# Shaping a minibinder against a DUF4279 protein

The binder covers a sheet of strands on its target, a DUF4279 domain-containing protein from Paraburkholderia. This surface mixes aromatic rings with small polar side chains and several charges.

Target sequence: MNNPATSACDETFVTLCVYPKSAEIFDSVDEFSLVPPTLTSDRNGVFAWFWSTQSSVASRDVGEHLKFIVNLVSQAQLQMATLEDIGCKCWLSCFWVSSTGNGGPGLEPDVIASLSTLNLPLYFDIYFAEQE

Starting minibinder, 92 residues: MADSPEREPVDFIDPDGKRRTAMASRDGDILRGALVTKDYVIAVEREGDEITLYTVPASEVPEDLLKEIDFLARNGPHELAYVIAKSFIESR

Co-folded model of the target and the binder:
């Protein structure tokens, strides 16, 4: 039997978002991570590093995306505490969309426990697609 | 720049009359976000019941900038997607 949270979902992914406070920090990503960001942004005086599961995890289960990110932080030796100490804003963002109009992301207790080790806020952007 | 924790959907009608939703960051009484569709890049601002749209055909946006706006609109911060989109639209 399919998990109701995954059967309702058309697409989901999770992104670790880090916002360096300065160009100096932004240019020094290798000092804070062994794995380069998926995407970076340096526009309008705002600096950002993103590590996204969108191209790496082929699952409609948010838990699989979150486990991937928890492992990525560990494998990359991402210096999250240091980044927060020098004033960088850091969070997890979850994109979740359903065309069937019902449901939502579900998190199992082991996923929640794993997430707590990151000490980061998690935000959801949930969309229900409308018929044309 | 507003902090990302305050985020809400904003519903609006695009230039073709289609119903759309953008995720927005809240700064006081104002919500700001952006949306990239097949046809448009849209920066949206809502204050109370009043919605303001800044739009440009997606074909007029350089590919790298369009990808960046779309990524920020989908991942946050939504206000950054708004600022970048609006700045581009106003500078043309």
């Amino acid at each position: 039997m399919n998990n109701p949270a995954t059967s309702a979902c058309d697409e989901t992914f999770v992104t670790l978002c880090v916002y360096p406070k300065s160009a100096e920090i932004f240019d020094s990503v290798d000092e804070f991570s062994l794995v380069p960001p998926t995407l970076t942004s340096d526009r309008n005086g705002v600096f950002a590093w993103f590590w996204s599961t969108q191209s790496s995890v082929a699952s409609r289960d948010v838990g699989e995306h979150l486990k991937f990110i928890v492992n990525l932080v560990s494998q990359a030796q991402l210096q999250m505490a240091t980044l927060e100490d020098i004033g960088c804003k850091c969070w997890l963002s979850c994109f979740w969309v359903s065309s069937t109009g019902n449901g939502g992301p579900g998190l199992e207790p082991d996923v929640i426990a794993s997430l707590s080790t990151l000490n980061l806020p998690l935000y959801f952007d949930i969309y229900f697609a409308e018929q044309e | 720049m507003a902090d990302s924790p305050e985020r809400e959907p904003v519903d609006f009608i695009d230039p073709d009359g289609k119903r759309r939703t953008a995720m927005a960051s809240r700064d006081g009484d104002i919500l700001r976000g952006a949306l990239v569709t097949k046809d448009y890049v849209i920066a949206v601002e809502r204050e109370g019941d009043e919605i303001t749209l800044y739009t440009v055909p997606a074909s007029e946006v350089p590919e790298d900038l369009l990808k960046e706006i779309d990524f920020l609109a989908r991942n946050g911060p939504h206000e950054l997607a708004y600022v970048i989109a609006k700045s581009f639209i106003e500078s043309r």

All structures here, and all verdicts on whether binding rises, falls or holds, are computed rather than measured.

At the start, the binder's first two strands lie against target Y123, D125 and Y127. Its first helix runs from target R43 past F50 to F13, and a short loop leads into a second helix beside target N44 and V46. Mutations always refer to the binder, and each variant is compared with the template, the best design so far.

## The opening loop and first strand

What does D3R, a charge reversal in the opening loop, do?

Prediction: It is expected to be harmless but no help, and the template stays. The aspartate only grazes target K89 and the arginine only grazes target W91, so neither seems to contribute much in this setting.

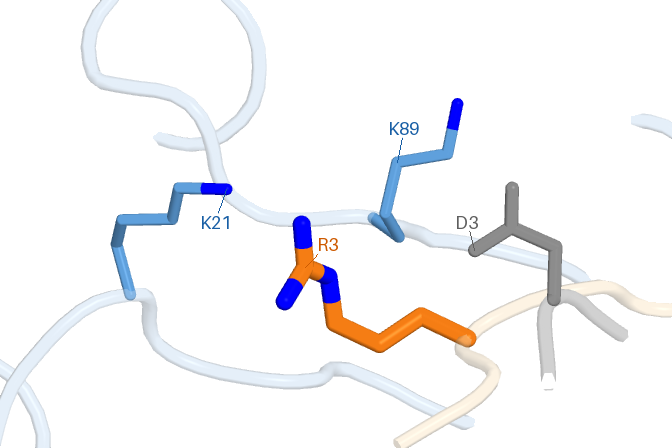
D3R near target K21 and K89, with the old binder laid onto the new pose, the old side chain gray, the new one orange and target residues blue. Throughout, dashed lines are the polar contacts of just the one model drawn; some don't hold up in repeat predictions, and the text doesn't count them.

How do D3Q in that loop, R7E in the first strand and L80I in the second helix fare together?

Prediction: The calculation strongly disfavors them. In the template, binder R7 rests on target Y123 and forms a salt bridge with D125, while binder L80 meets target V46. The variant cannot be placed reliably. Repulsion between the new glutamate and target D125 is plausible, but the mutations are not separated.

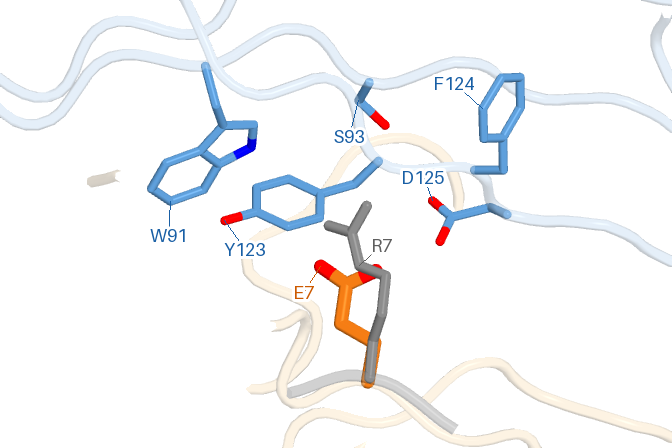
R7E with target W91, S93, Y123 and D125.

What about R7K alone?

Prediction: This is a poorer predicted binder, again without a dependable bound structure. Lysine keeps the positive charge, which suggests that arginine's flat, branched tip matters for lying against target Y123 while pairing with D125. Binder R7 stays.

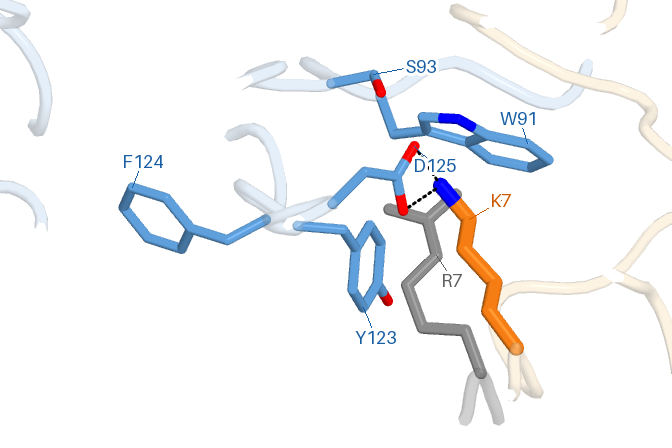
R7K with target W91, S93, Y123 and D125.

## Around the turn between the helices

What follows from R74M, at the end of the first helix?

Prediction: The mutation is favored by the calculation and enters the template. Arginine bridges to target E11 and lies against F13 and F95; of these contacts, methionine keeps only F13. Elsewhere, binder S4, L72 and N75 gain packing against target Y123, S41 and C17 respectively, while some hydrogen bonds disappear. The benefit may come from this wider resettling, since the local losses do not explain it.

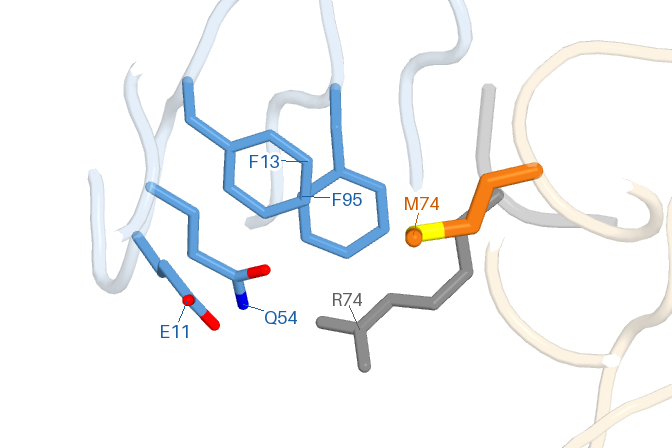
R74M with target E11, F13, Q54 and F95.

Next door in the loop, what is the effect of N75H?

Prediction: The variant is far inferior by the score and is dropped. In this template, asparagine nestles against target T15, C17 and F50, with a hydrogen bond to S93 and a backbone hydrogen bond to Y19. Histidine yields no trustworthy placement, perhaps because its ring does not fit this particular arrangement of the loop.

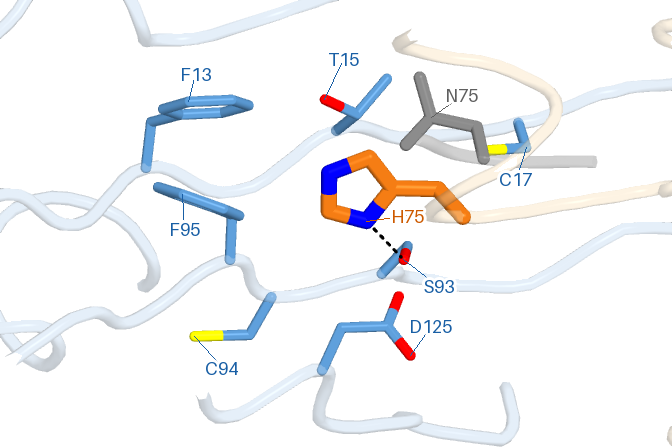
N75H with target F13, T15, C17 and S93.

How does the same loop respond to P77G?

Prediction: This gives a better predicted binder, which becomes the template. Proline sits against target V46, whereas glycine merely brushes Y19 and F50. Binder D3, M74 and N75 gain packing against target Y19, F95 and F13 respectively, although binder S4, R7 and E68 give up contacts. Glycine's flexible backbone may let its neighbors settle more comfortably.

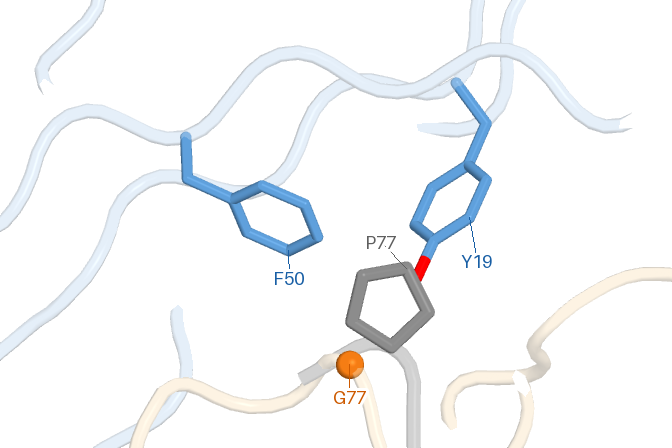
P77G near target Y19 and F50, with the old binder laid onto the new pose.

## The opening loop together with the turn

What happens with S4F and P5L in the opening loop, plus G77I?

Prediction: The combination is predicted to be very harmful and is discarded. In the template, binder P5 lies on target W91 and Y123, while binder S4 and G77 make only glancing contact. No reliable complex emerges for the variant. Added bulk or altered loop shape could be responsible, but no single mutation can be blamed.

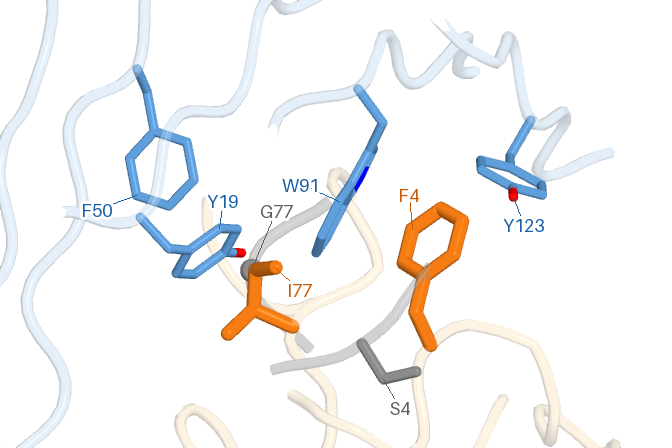
G77I and S4F with target Y19, F50, W91 and Y123.

And M1F with D3R and the reversion M74R?

Prediction: The variant is superior by the score, and all three mutations carry forward. At binder position 1, faint contact with target V46 becomes packing against N44 and V46. Binder R3 stays against target Y19 but trades aspartate's hydrogen bond there for one to the backbone of target G45. Binder R74 regains its salt bridge with target E11. A firmer hold on the target's loop may help, though the credit belongs to the set: D3R alone was neutral earlier, and methionine previously outdid arginine at position 74.

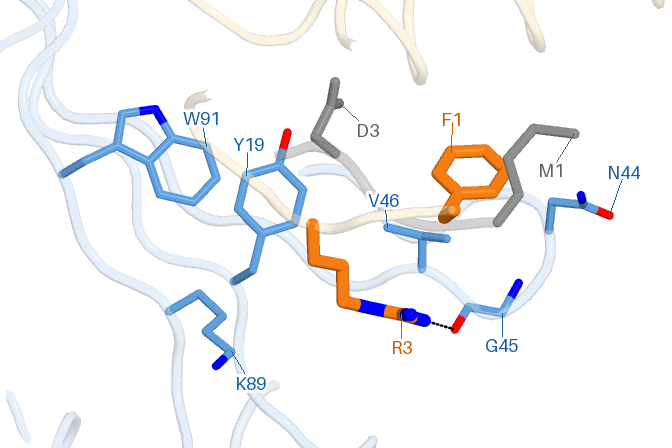
D3R and M1F with target Y19, N44, G45 and V46.

## The first helix and its adjoining loop

What does shortening an acid in the first helix, E68D, do?

Prediction: The calculation is indifferent, and the template stays. Glutamate forms a salt bridge with target R43, while aspartate leans on target L39 instead. Either the bridge is worth little or the new contact offsets its loss.

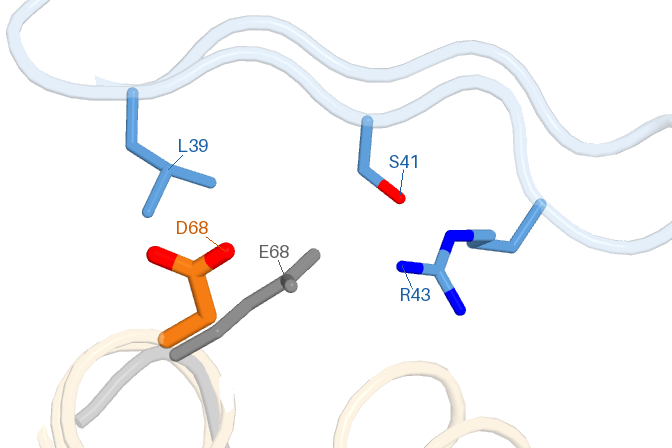
E68D with target L39, S41 and R43.

How does N75H fare on the current template?

Prediction: Here it is predicted to be harmless, though it is not adopted. Asparagine now lies against target F13 and T15 and hydrogen-bonds to T15, S52 and Q54. Histidine preserves all of this and adds packing against Q54, while binder R3 loses its bond to target G45. The loop's partners have changed since histidine was first tried, which may explain why the ring is now tolerated.

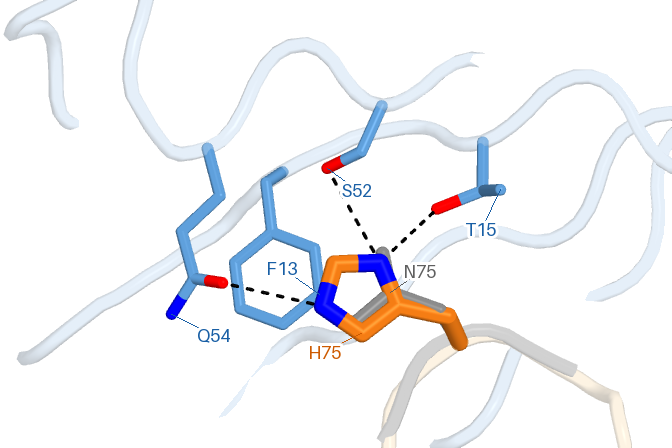
N75H with target F13, T15, S52 and Q54.

What if E68N removes the charge at position 68?

Prediction: Predicted binding is about the same, so glutamate remains. Asparagine gives up the bridge to target R43 and scarcely reaches L39. With so little replacing it, the bridge appears dispensable, as solvent-exposed charge pairs often are.

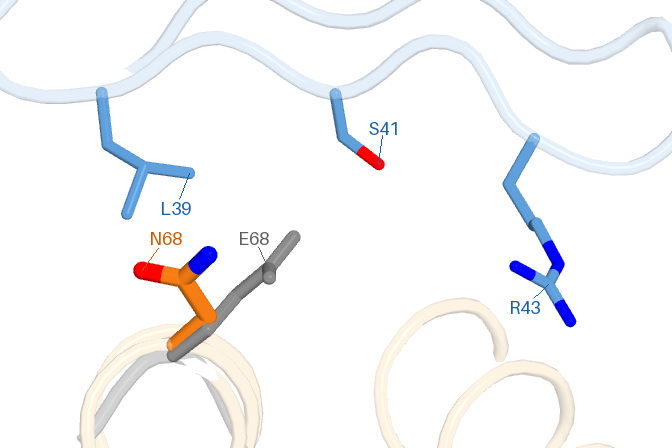
E68N with target L39, S41 and R43.

What comes of F1L combined with L65H and R74S in the first helix?

Prediction: The variant is level by the score, and the template is unchanged. Leucine keeps contact with target V46 but not N44, and binder position 65 loses a faint touch on target R43. Serine still meets target F13 and F95 without bridging to E11, suggesting that this salt bridge is also optional.

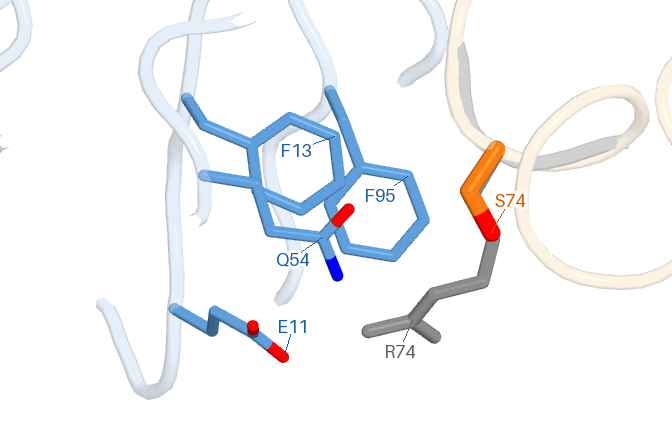
R74S with target E11, F13, Q54 and F95.

## The strands, the turn and the second helix

How do K18R and M23L in the second strand fare with N75D?

Prediction: Together they are strongly disfavored by the calculation. Binder position 18 loses marginal contact with target E132. Leucine keeps methionine's packing against target D125 and Y127 but lacks the backbone hydrogen bond to Y127. Aspartate retains bonds to target T15 and S52 but not Q54, and binder L80 parts from target Y19. Placing a charge against target F13 may be costly, although this variant does not isolate that effect.

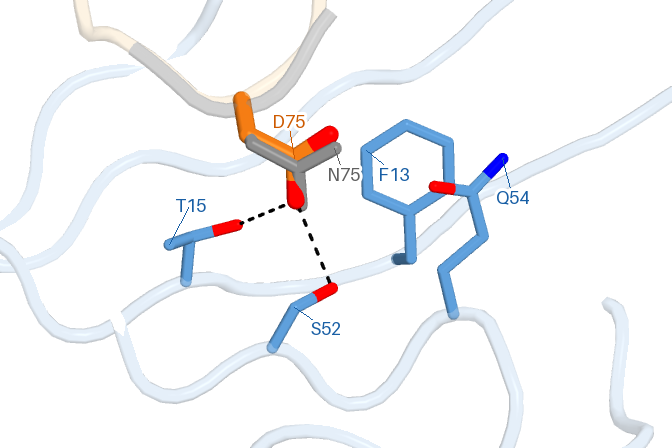
N75D with target F13, T15, S52 and Q54.

What does T21I, also in the second strand, do?

Prediction: It is neither favored nor disfavored, and is not kept. Threonine and isoleucine both just skim target Y127, so the extra nonpolar surface probably has little to cover.

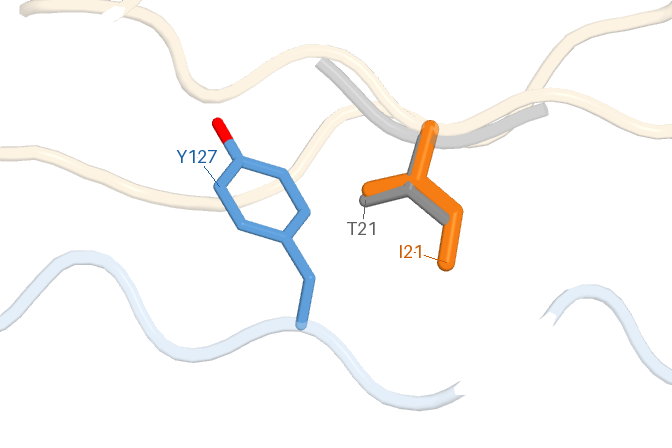
T21I with target Y127.

What results from R20K in the second strand, A73L in the first helix and N75R?

Prediction: The result is a much poorer predicted binder. Lysine loses arginine's salt bridge to target E132, while binder position 73 stays peripheral. Binder R75 hydrogen-bonds to target Q54 but no longer to T15 or S52. The binder shifts, drawing its E6 toward target K89, W91 and Y123 as its F1 and R3 lose contacts. The long arginine may displace the turn, but the other mutations could contribute.

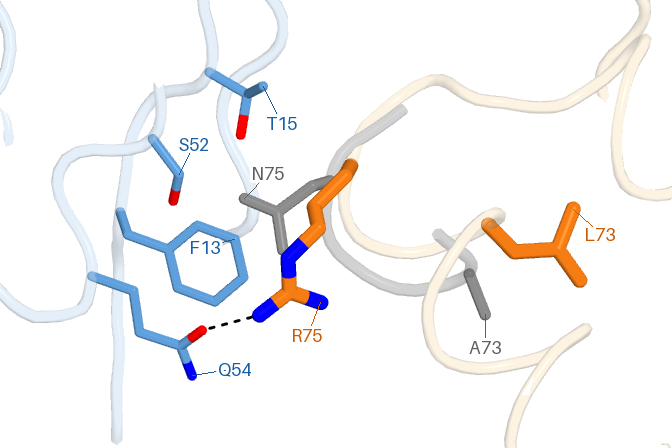
N75R and A73L with target F13, T15, S52 and Q54.

What about R7P with H78L and L80H in the second helix?

Prediction: This set is far inferior by the score, and the template stands. Proline still touches target Y123 and D125 but loses arginine's salt bridge to D125 and hydrogen bond to S93. H78L removes another bond to target D125. Binder H80 gains hydrogen bonds to target Y19 and the V46 backbone but lacks leucine's contact with F50. Stripping target D125 of polar partners is a likely cost, though the mutations act together.

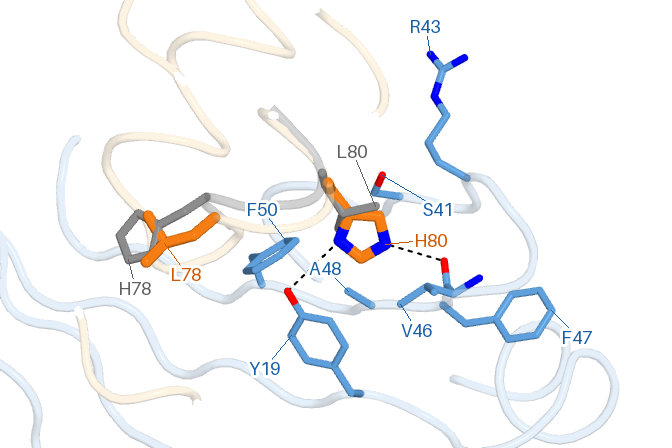
L80H and H78L with target Y19, S41, R43, V46 and F50.

## The whole interface

The best design is the template formed by M1F, D3R and M74R. It is a far better predicted binder than the start, with a confidently modelled interface, and its net mutations are M1F, D3R and P77G.

Final sequence: FARSPEREPVDFIDPDGKRRTAMASRDGDILRGALVTKDYVIAVEREGDEITLYTVPASEVPEDLLKEIDFLARNGGHELAYVIAKSFIESR

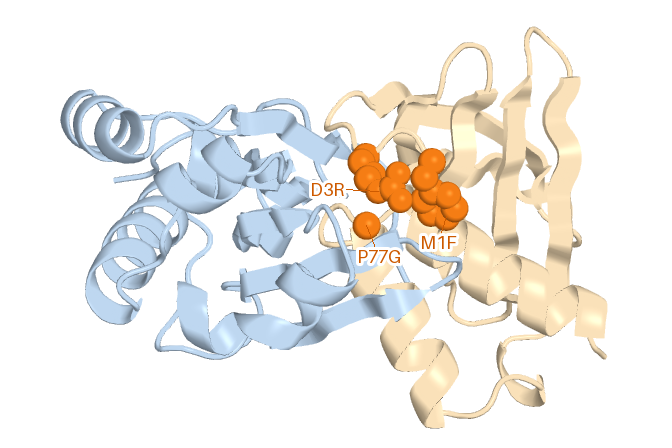
The final complex, with the target pale blue, the binder pale orange and side chains that differ from the start as orange spheres.

The predictions favor arginine at binder position 7, pairing with target D125 alongside binder H78, and glycine at position 77 in the turn. Binder position 75 appears to suit a neutral hydrogen-bonding side chain facing target T15, S52 and Q54: asparagine, or histidine in the later template only.

The favored design also lays nonpolar binder F71, L72 and L80 around target F50, binder P5 on target W91 and Y123, and binder M23 along target Y127, though none is tested alone. Binder F1 and R3, favored as part of a set, hold the region around target G45.

Binder positions 21, 65, 68 and 74 tolerate the substitutions tried, and the salt bridges to target R43 and E11 seem optional. The predictions discourage replacing binder R7, even with lysine. On the weaker evidence of combined mutations, they also discourage a charge at position 75 and bulky replacements at positions 4, 5 and 77.